Side-chain substitutions in a minibinder against AmsI

The target is AmsI, a probable low molecular weight protein-tyrosine-phosphatase from Erwinia amylovora.

Target sequence: MINSILVVCIGNICRSPTGERLLKAALPERKIASAGLKAMVGGSADETASIVANEHGVSLQDHVAQQLTADMCRDSDLILVMEKKHIDLVCRINPSVRGKTMLFGHWINQQEIADPYKKSRDAFEAVYGVLENAAQKWVNALSR

Starting binder sequence: SDPDDEGLGPEELAAKRVAERAIRKAFRIYYELFENADVEDQRSILQYARKFVAEYPGNRLAERKLEEFRRAFRESAAEAARQ

Structure prediction before any mutation:
Amino acid sequence: MINSILVVCIGNICRSPTGERLLKAALPERKIASAGLKAMVGGSADETASIVANEHGVSLQDHVAQQLTADMCRDSDLILVMEKKHIDLVCRINPSVRGKTMLFGHWINQQEIADPYKKSRDAFEAVYGVLENAAQKWVNALSR
Amino acid sequence: SDPDDEGLGPEELAAKRVAERAIRKAFRIYYELFENADVEDQRSILQYARKFVAEYPGNRLAERKLEEFRRAFRESAAEAARQ
Repeated sequence: MINSILVVCIGNICRSPTGERLLKAALPERKIASAGLKAMVGGSADETASIVANEHGVSLQDHVAQQLTADMCRDSDLILVMEKKHIDLVCRINPSVRGKTMLFGHWINQQEIADPYKKSRDAFEAVYGVLENAAQKWVNALSR
Repeated sequence: SDPDDEGLGPEELAAKRVAERAIRKAFRIYYELFENADVEDQRSILQYARKFVAEYPGNRLAERKLEEFRRAFRESAAEAARQ
């Protein structure tokens, strides 16, 4: 049974906090967290990411960016990353987790989810839409 | 009592056991996702599993798990085609 899910991006302030909160809203009994490959440790979610998510009813309030560790990789049942190159980076931190490290966009033709950091609001809105679509498909795959 | 364990030192046996745990955990995930998926999504899980098993060339457990999963997919696809 997949009980714990770790959502991973680079900074842990734009994509992975949004992905985490989307999944947590639909799967409240699961242990869902996020971390960054090069995290802005201690930082809150990106302001534009938060504004866009709030407009869709998703709060990123109280998010604290954290660095991905080998123990987090080990302790998570499923690891969801944004880009294919992130799979290799996660495996450099913990080589044994390749089989449980999948794309967040796996169900939407393995679509990679681009980093909107320091880009336009339109870029954040586009990324939010992809994250929302991908998250709904994960909820369907994880629900019984 | 696994014949593949013959001639392996303690470090090699430990690494083999780590790999076996990783393989079993991965396929447990693939089966759970498979149960809730339509045939198209089941195919994408099978392709992911093939890539994963390719990381363990010659590993009998990985090969057995992949073959079992491939058989489950073929049966599911045949059932869907009858409908």

All structures and binding effects here are computed estimates that only experiments could confirm.

1. What is the net effect of Leu33→Val in the starting binder's first helix? A predicted loss in binding, so the starting design stays. Leucine nestles among the target's Met102, Trp107, Trp138 and Ala141, whereas valine reaches only Trp107 and Ala141. The shorter side chain probably fills this hydrophobic patch less well.

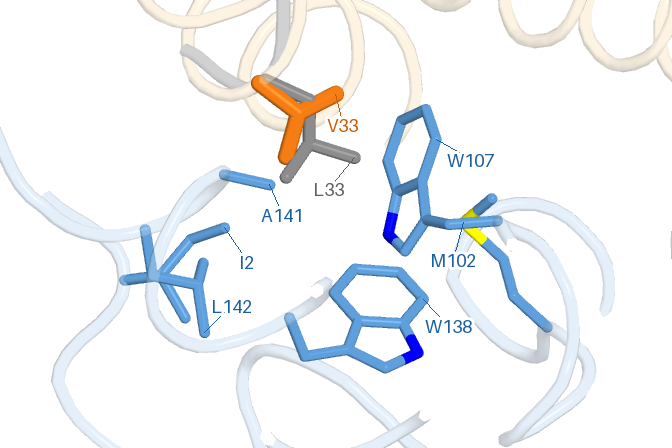
Leu33→Val, with the old side chain gray, the new one orange and target residues, including Met102, Trp107, Trp138 and Ala141, blue. Throughout, dashed lines are the polar contacts of just the one model drawn; a bond that most other predictions lack is treated as absent in the text.

2. Is it true that Ala26→Ser, in the first helix, would impair recognition of the target? No, predicted recognition stays steady, and the starting design remains the best so far. Both small side chains rest against the target's Gly99, apparently with room for the added hydroxyl.

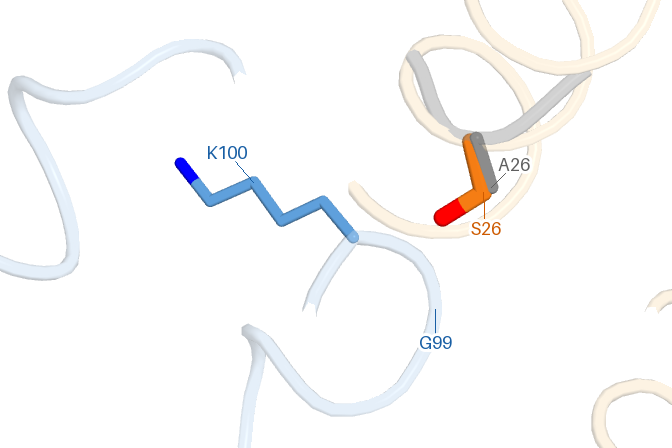
Ala26→Ser beside the target's Gly99 and Lys100.

3. Is binding lost with Ile29→Arg in the first helix? Yes, predicted binding declines sharply, and isoleucine stays. Isoleucine lies against the target's Ile2 and Lys100. Arginine keeps both contacts and hydrogen-bonds to the target's Asp77 backbone, but brings a positive charge close to Lys100. That repulsion may outweigh the new bond.

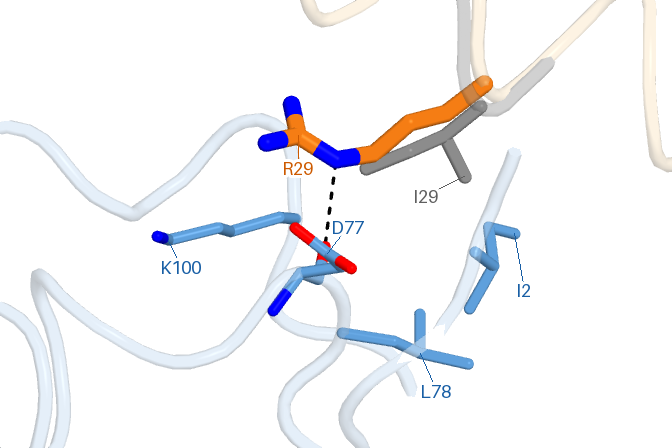
Ile29→Arg with the target's Ile2, Asp77, Leu78 and Lys100.

4. Could Ala26→Ser, together with Tyr48→Asp and Phe52→Asp in the second helix, boost binding? No, predicted binding falls steeply, and none is kept. The original rings cover the target's Arg98, Gly99 and Met102, but the variant cannot be placed reliably, so its contacts are unknown. Since Ala26→Ser alone is neutral, exchanging the rings for short, charged side chains is the likely cause.

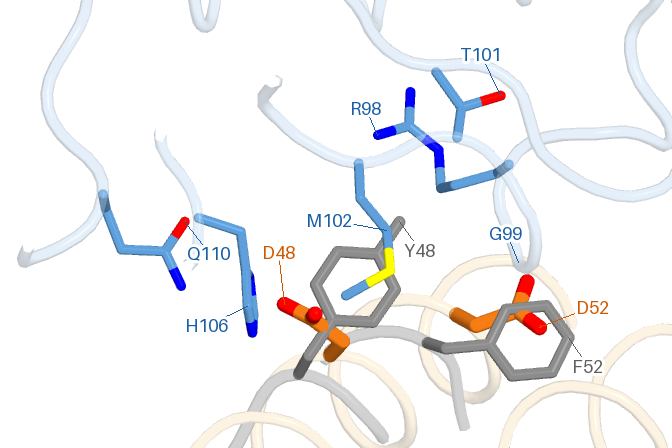
Tyr48→Asp and Phe52→Asp with target residues including Arg98, Gly99 and Met102.

5. Does Phe52→Gly strengthen binding? No, modelled binding gets weaker, so the substitution is dropped. Phenylalanine leans on the target's Arg98 and Gly99, while glycine makes no lasting contact. The lost packing probably matters, and glycine's flexibility may also loosen the binder's second helix.

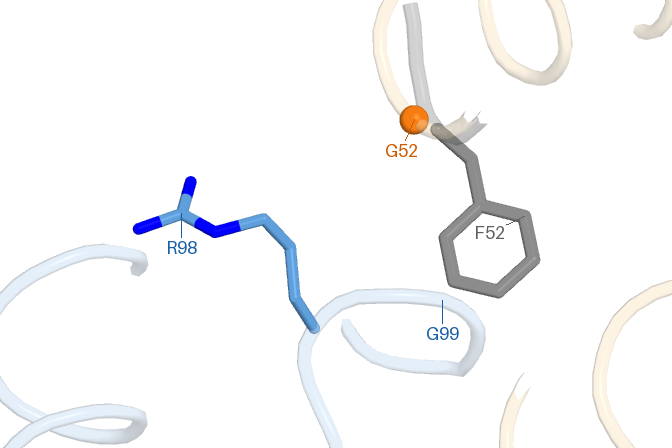
Phe52→Gly beside the target's Arg98 and Gly99.

6. What is the net effect of Glu32→Met in the first helix? A slight loss in predicted binding, so glutamate stays. Glutamate touches the target's Met1 and Ile2 and hydrogen-bonds to the Ile2 backbone. Methionine retains only the Met1 contact, and the missing bond may explain the small cost.

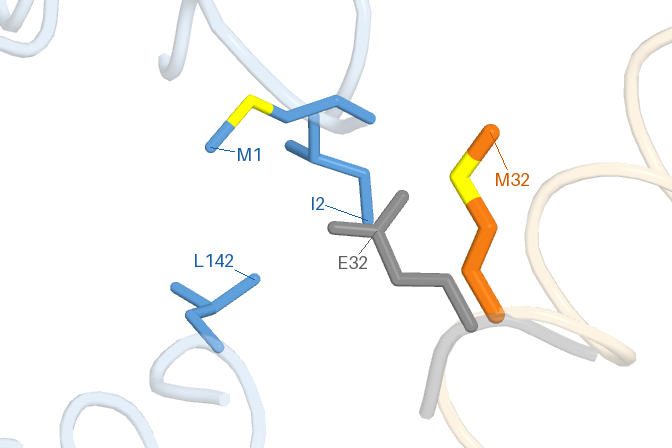
Glu32→Met with the target's Met1, Ile2 and Leu142.

7. Would Glu32→Tyr impair recognition? No, computed recognition holds steady, and the starting design is retained. Tyrosine gives up the bond to the target's Ile2 but still touches Met1 and Ile2, and it adds packing and a backbone hydrogen bond at the target's Leu142. One polar anchor may be standing in for another.

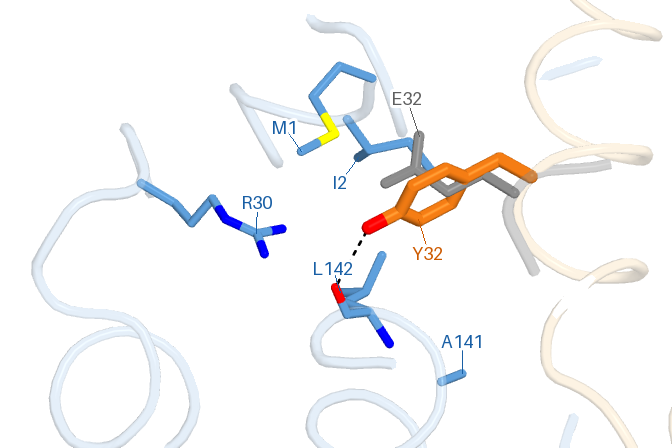
Glu32→Tyr with target residues including Met1, Ile2 and Leu142.

8. Is binding lost with Ile29→Glu? Yes, predicted binding drops greatly, and isoleucine again stays. Glutamate still touches the target's Ile2, but loses Lys100 and sits near the negative Asp77. With target charges of both signs nearby, this site seems to suit an uncharged, hydrophobic side chain.

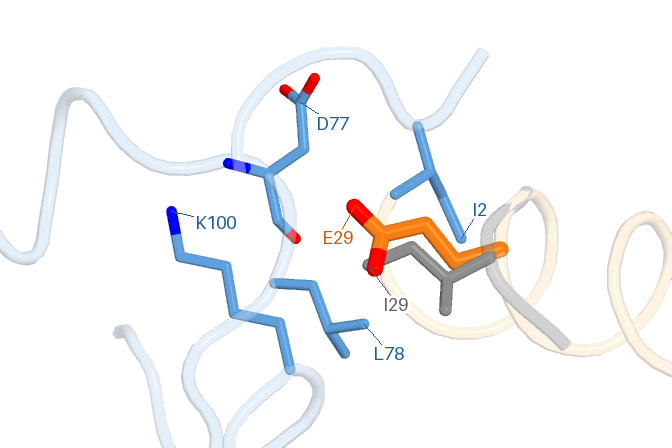
Ile29→Glu with the target's Ile2, Asp77, Leu78 and Lys100.

9. Could Ala37→Leu, in the loop between the binder's helices, boost affinity? Yes, a slight boost is predicted, making this variant the best design so far. Alanine has no steady target contact, whereas leucine reaches the target's Trp107 and Ala141. The binder's Leu33 meanwhile loses touch with the target's Met102 and Trp107, and binder Ile45 picks up Met102. The gain may be small because hydrophobic packing is partly just redistributed.

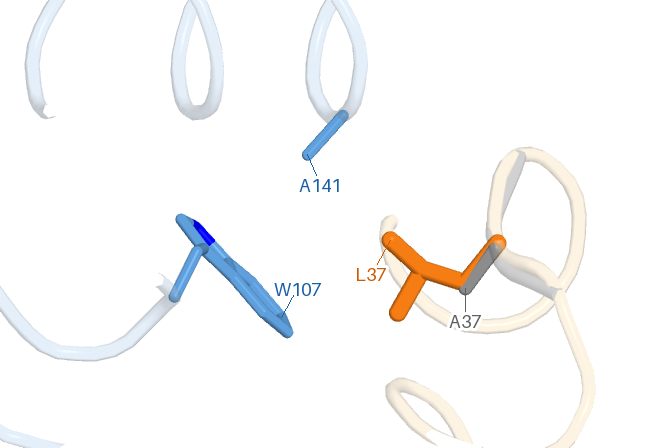
Ala37→Leu beside the target's Trp107 and Ala141.

10. Does Tyr48→Gly strengthen binding in the design now carrying Leu37? No, predicted binding weakens, and glycine is not kept. Tyrosine lies against the target's Met102 and His106 and hydrogen-bonds to the backbone of Arg98 and Thr101. Glycine only grazes the target's His106 and Gln110, and the binder shifts position, suggesting that the ring helps seat it.

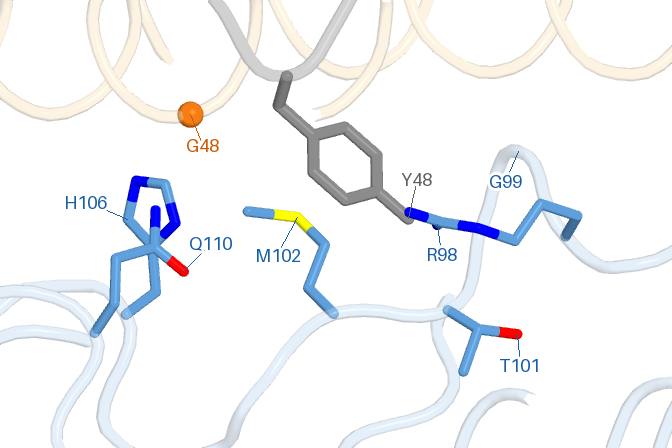
Tyr48→Gly with target residues including Arg98, Thr101, Met102 and His106.

11. What is the net effect of Glu32→Met and Asn36→Gln in the first helix, with Glu55→Asp in the second? A computed loss in binding, so none carries forward. Methionine forfeits backbone hydrogen bonds to the target's Met1 and Ile2. Glutamine trades those to the target's Ala141 and Ser143 for a bond to Arg144, while aspartate turns a contact with the target's Arg98 into a salt bridge. The lost backbone bonds may outweigh these gains, though the individual effects cannot be separated.

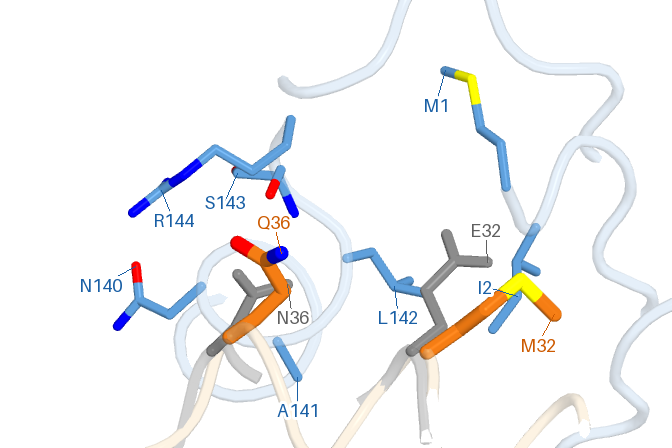
Asn36→Gln and Glu32→Met with target residues including Met1, Ile2, Ala141 and Arg144.

12. Is it true that Tyr48→Phe would impair recognition? No, recognition is predicted to improve, and Phe48 joins Leu37 in the best design so far. The ring still meets the target's Met102 and His106, while the bonds to the Arg98 and Thr101 backbone disappear with the hydroxyl. The contacts alone do not explain the gain. Perhaps those bonds fail to repay the cost of stripping water from the hydroxyl.

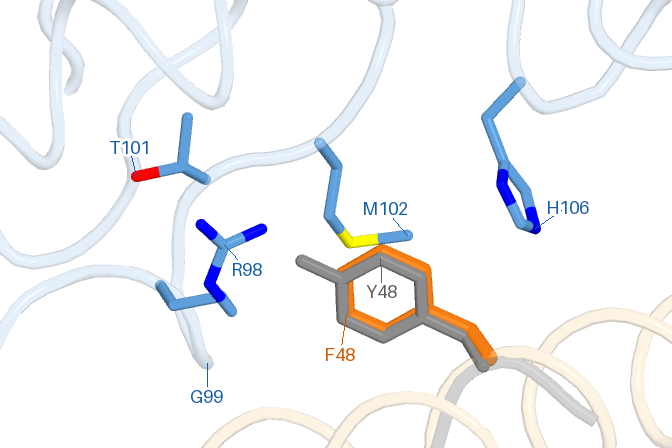
Tyr48→Phe with target residues including Arg98, Thr101, Met102 and His106.

13. Is binding lost with Lys25→Asp in the first helix? No, predicted binding is preserved, and the best design so far is unchanged. Neither side chain holds a steady contact with the target, which probably explains why reversing the charge matters so little.

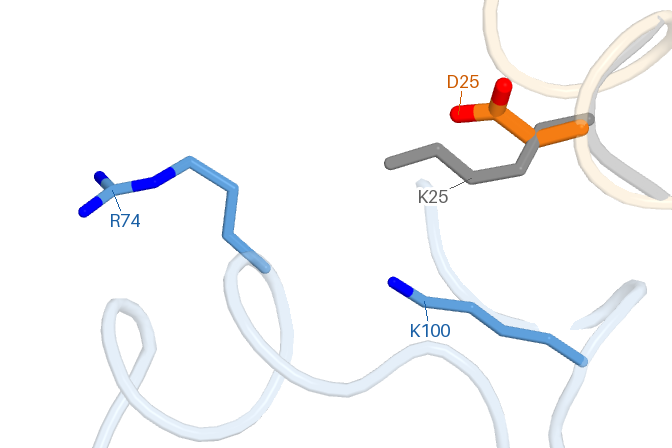
Lys25→Asp with the target's Arg74 and Lys100.

14. Could Ala26→Ser, with Ile45→Leu and Phe52→Val in the second helix, boost binding? Yes, predicted binding rises slightly, and all three enter the best design so far. Serine keeps alanine's contact with the target's Gly99. Leucine meets the target's Trp107 where isoleucine met Met102, and valine keeps the target's Gly99 while letting go of Arg98. The nonpolar surfaces may fit a little better overall, but no single substitution can take the credit.

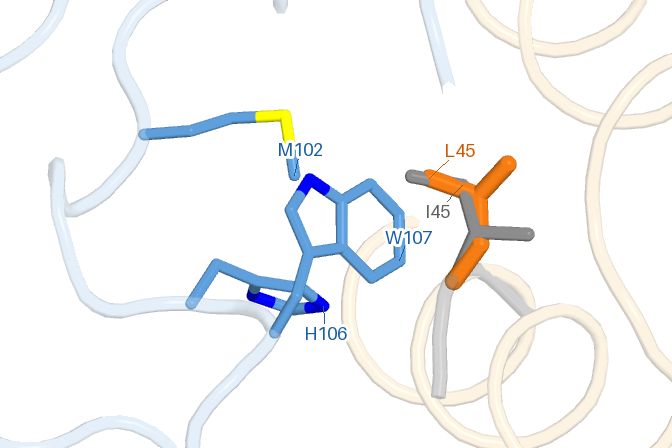
Ile45→Leu with the target's Met102, His106 and Trp107.

15. Does combining Ala22→Thr and Ser26→Glu in the first helix with Ser44→Asn in the second strengthen binding? No, modelled binding stays about the same, and none is adopted. Threonine only brushes the target's Ser96, where alanine rested, and asparagine loses serine's hydrogen bond to the target's His106. Glutamate stays against the target's Gly99 and adds a bond to its backbone. These changes may cancel, or each may matter little.

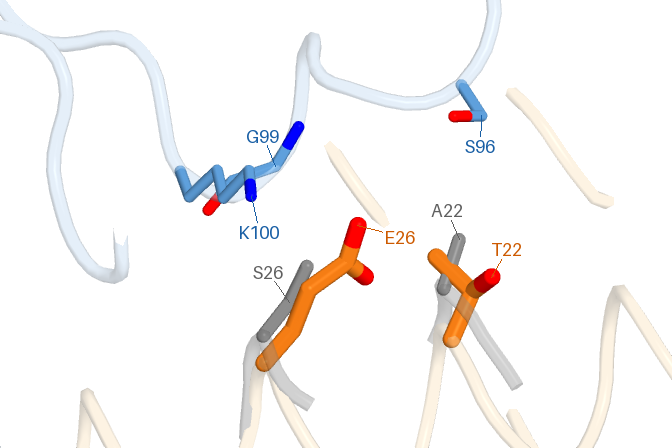
Ser26→Glu and Ala22→Thr with the target's Ser96, Gly99 and Lys100.

16. What is the net effect of Ser26→Leu? Essentially none on predicted binding, so serine stays. Leucine keeps the contact with the target's Gly99 and extends to Lys100. The binder's Ala22 and Tyr30, however, lose their packing against the target's Ser96 and Gly99 respectively, which may offset the extra reach.

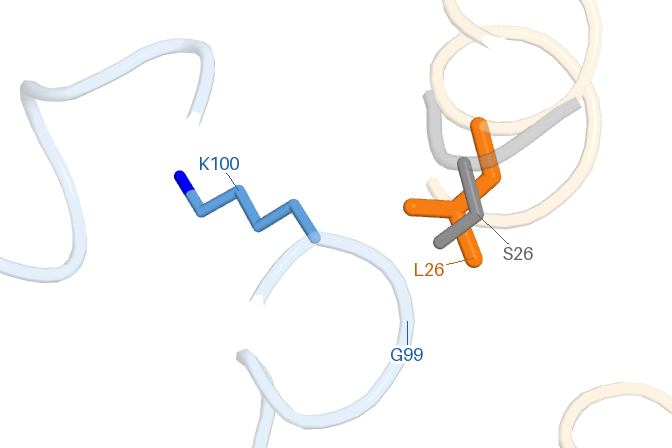
Ser26→Leu beside the target's Gly99 and Lys100.

The best design overall is variant 14, which carries Ala26→Ser, Ala37→Leu, Ile45→Leu, Tyr48→Phe and Phe52→Val. It is predicted to bind far better than the starting design, and its interface is modelled with confidence.

Final binder sequence: SDPDDEGLGPEELAAKRVAERAIRKSFRIYYELFENLDVEDQRSLLQFARKVVAEYPGNRLAERKLEEFRRAFRESAAEAARQ

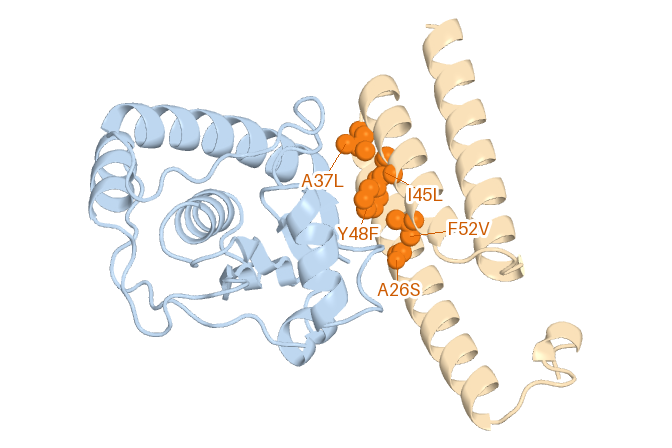
The whole final complex, with the target pale blue, the binder pale orange and the side chains that differ from the start as orange spheres.

Against AmsI, the predictions favor a largely hydrophobic binder face. On the first helix, that means isoleucine at position 29 against the target's Ile2, and leucine at 33 against its Trp138 and Ala141. Leucine at loop position 37 adds a little by reaching the target's Trp107. On the second helix, position 48 favors an aromatic ring against the target's Met102, with phenylalanine ahead of tyrosine. Nonpolar side chains at binder positions 45 and 52 complete the face, although leucine and valine there are supported only as part of a combination.

Around this face, the predictions appear to favor side chains that hydrogen-bond to the target's backbone, such as glutamate or tyrosine at binder position 32 and, less certainly, asparagine at 36. Binder positions 25 and 26 tolerate the substitutions tried. The changes to avoid, because they are expected to weaken binding, are a charge of either sign at 29, the shorter valine at 33, glycine at 48 or 52, and aspartates at 48 and 52 together.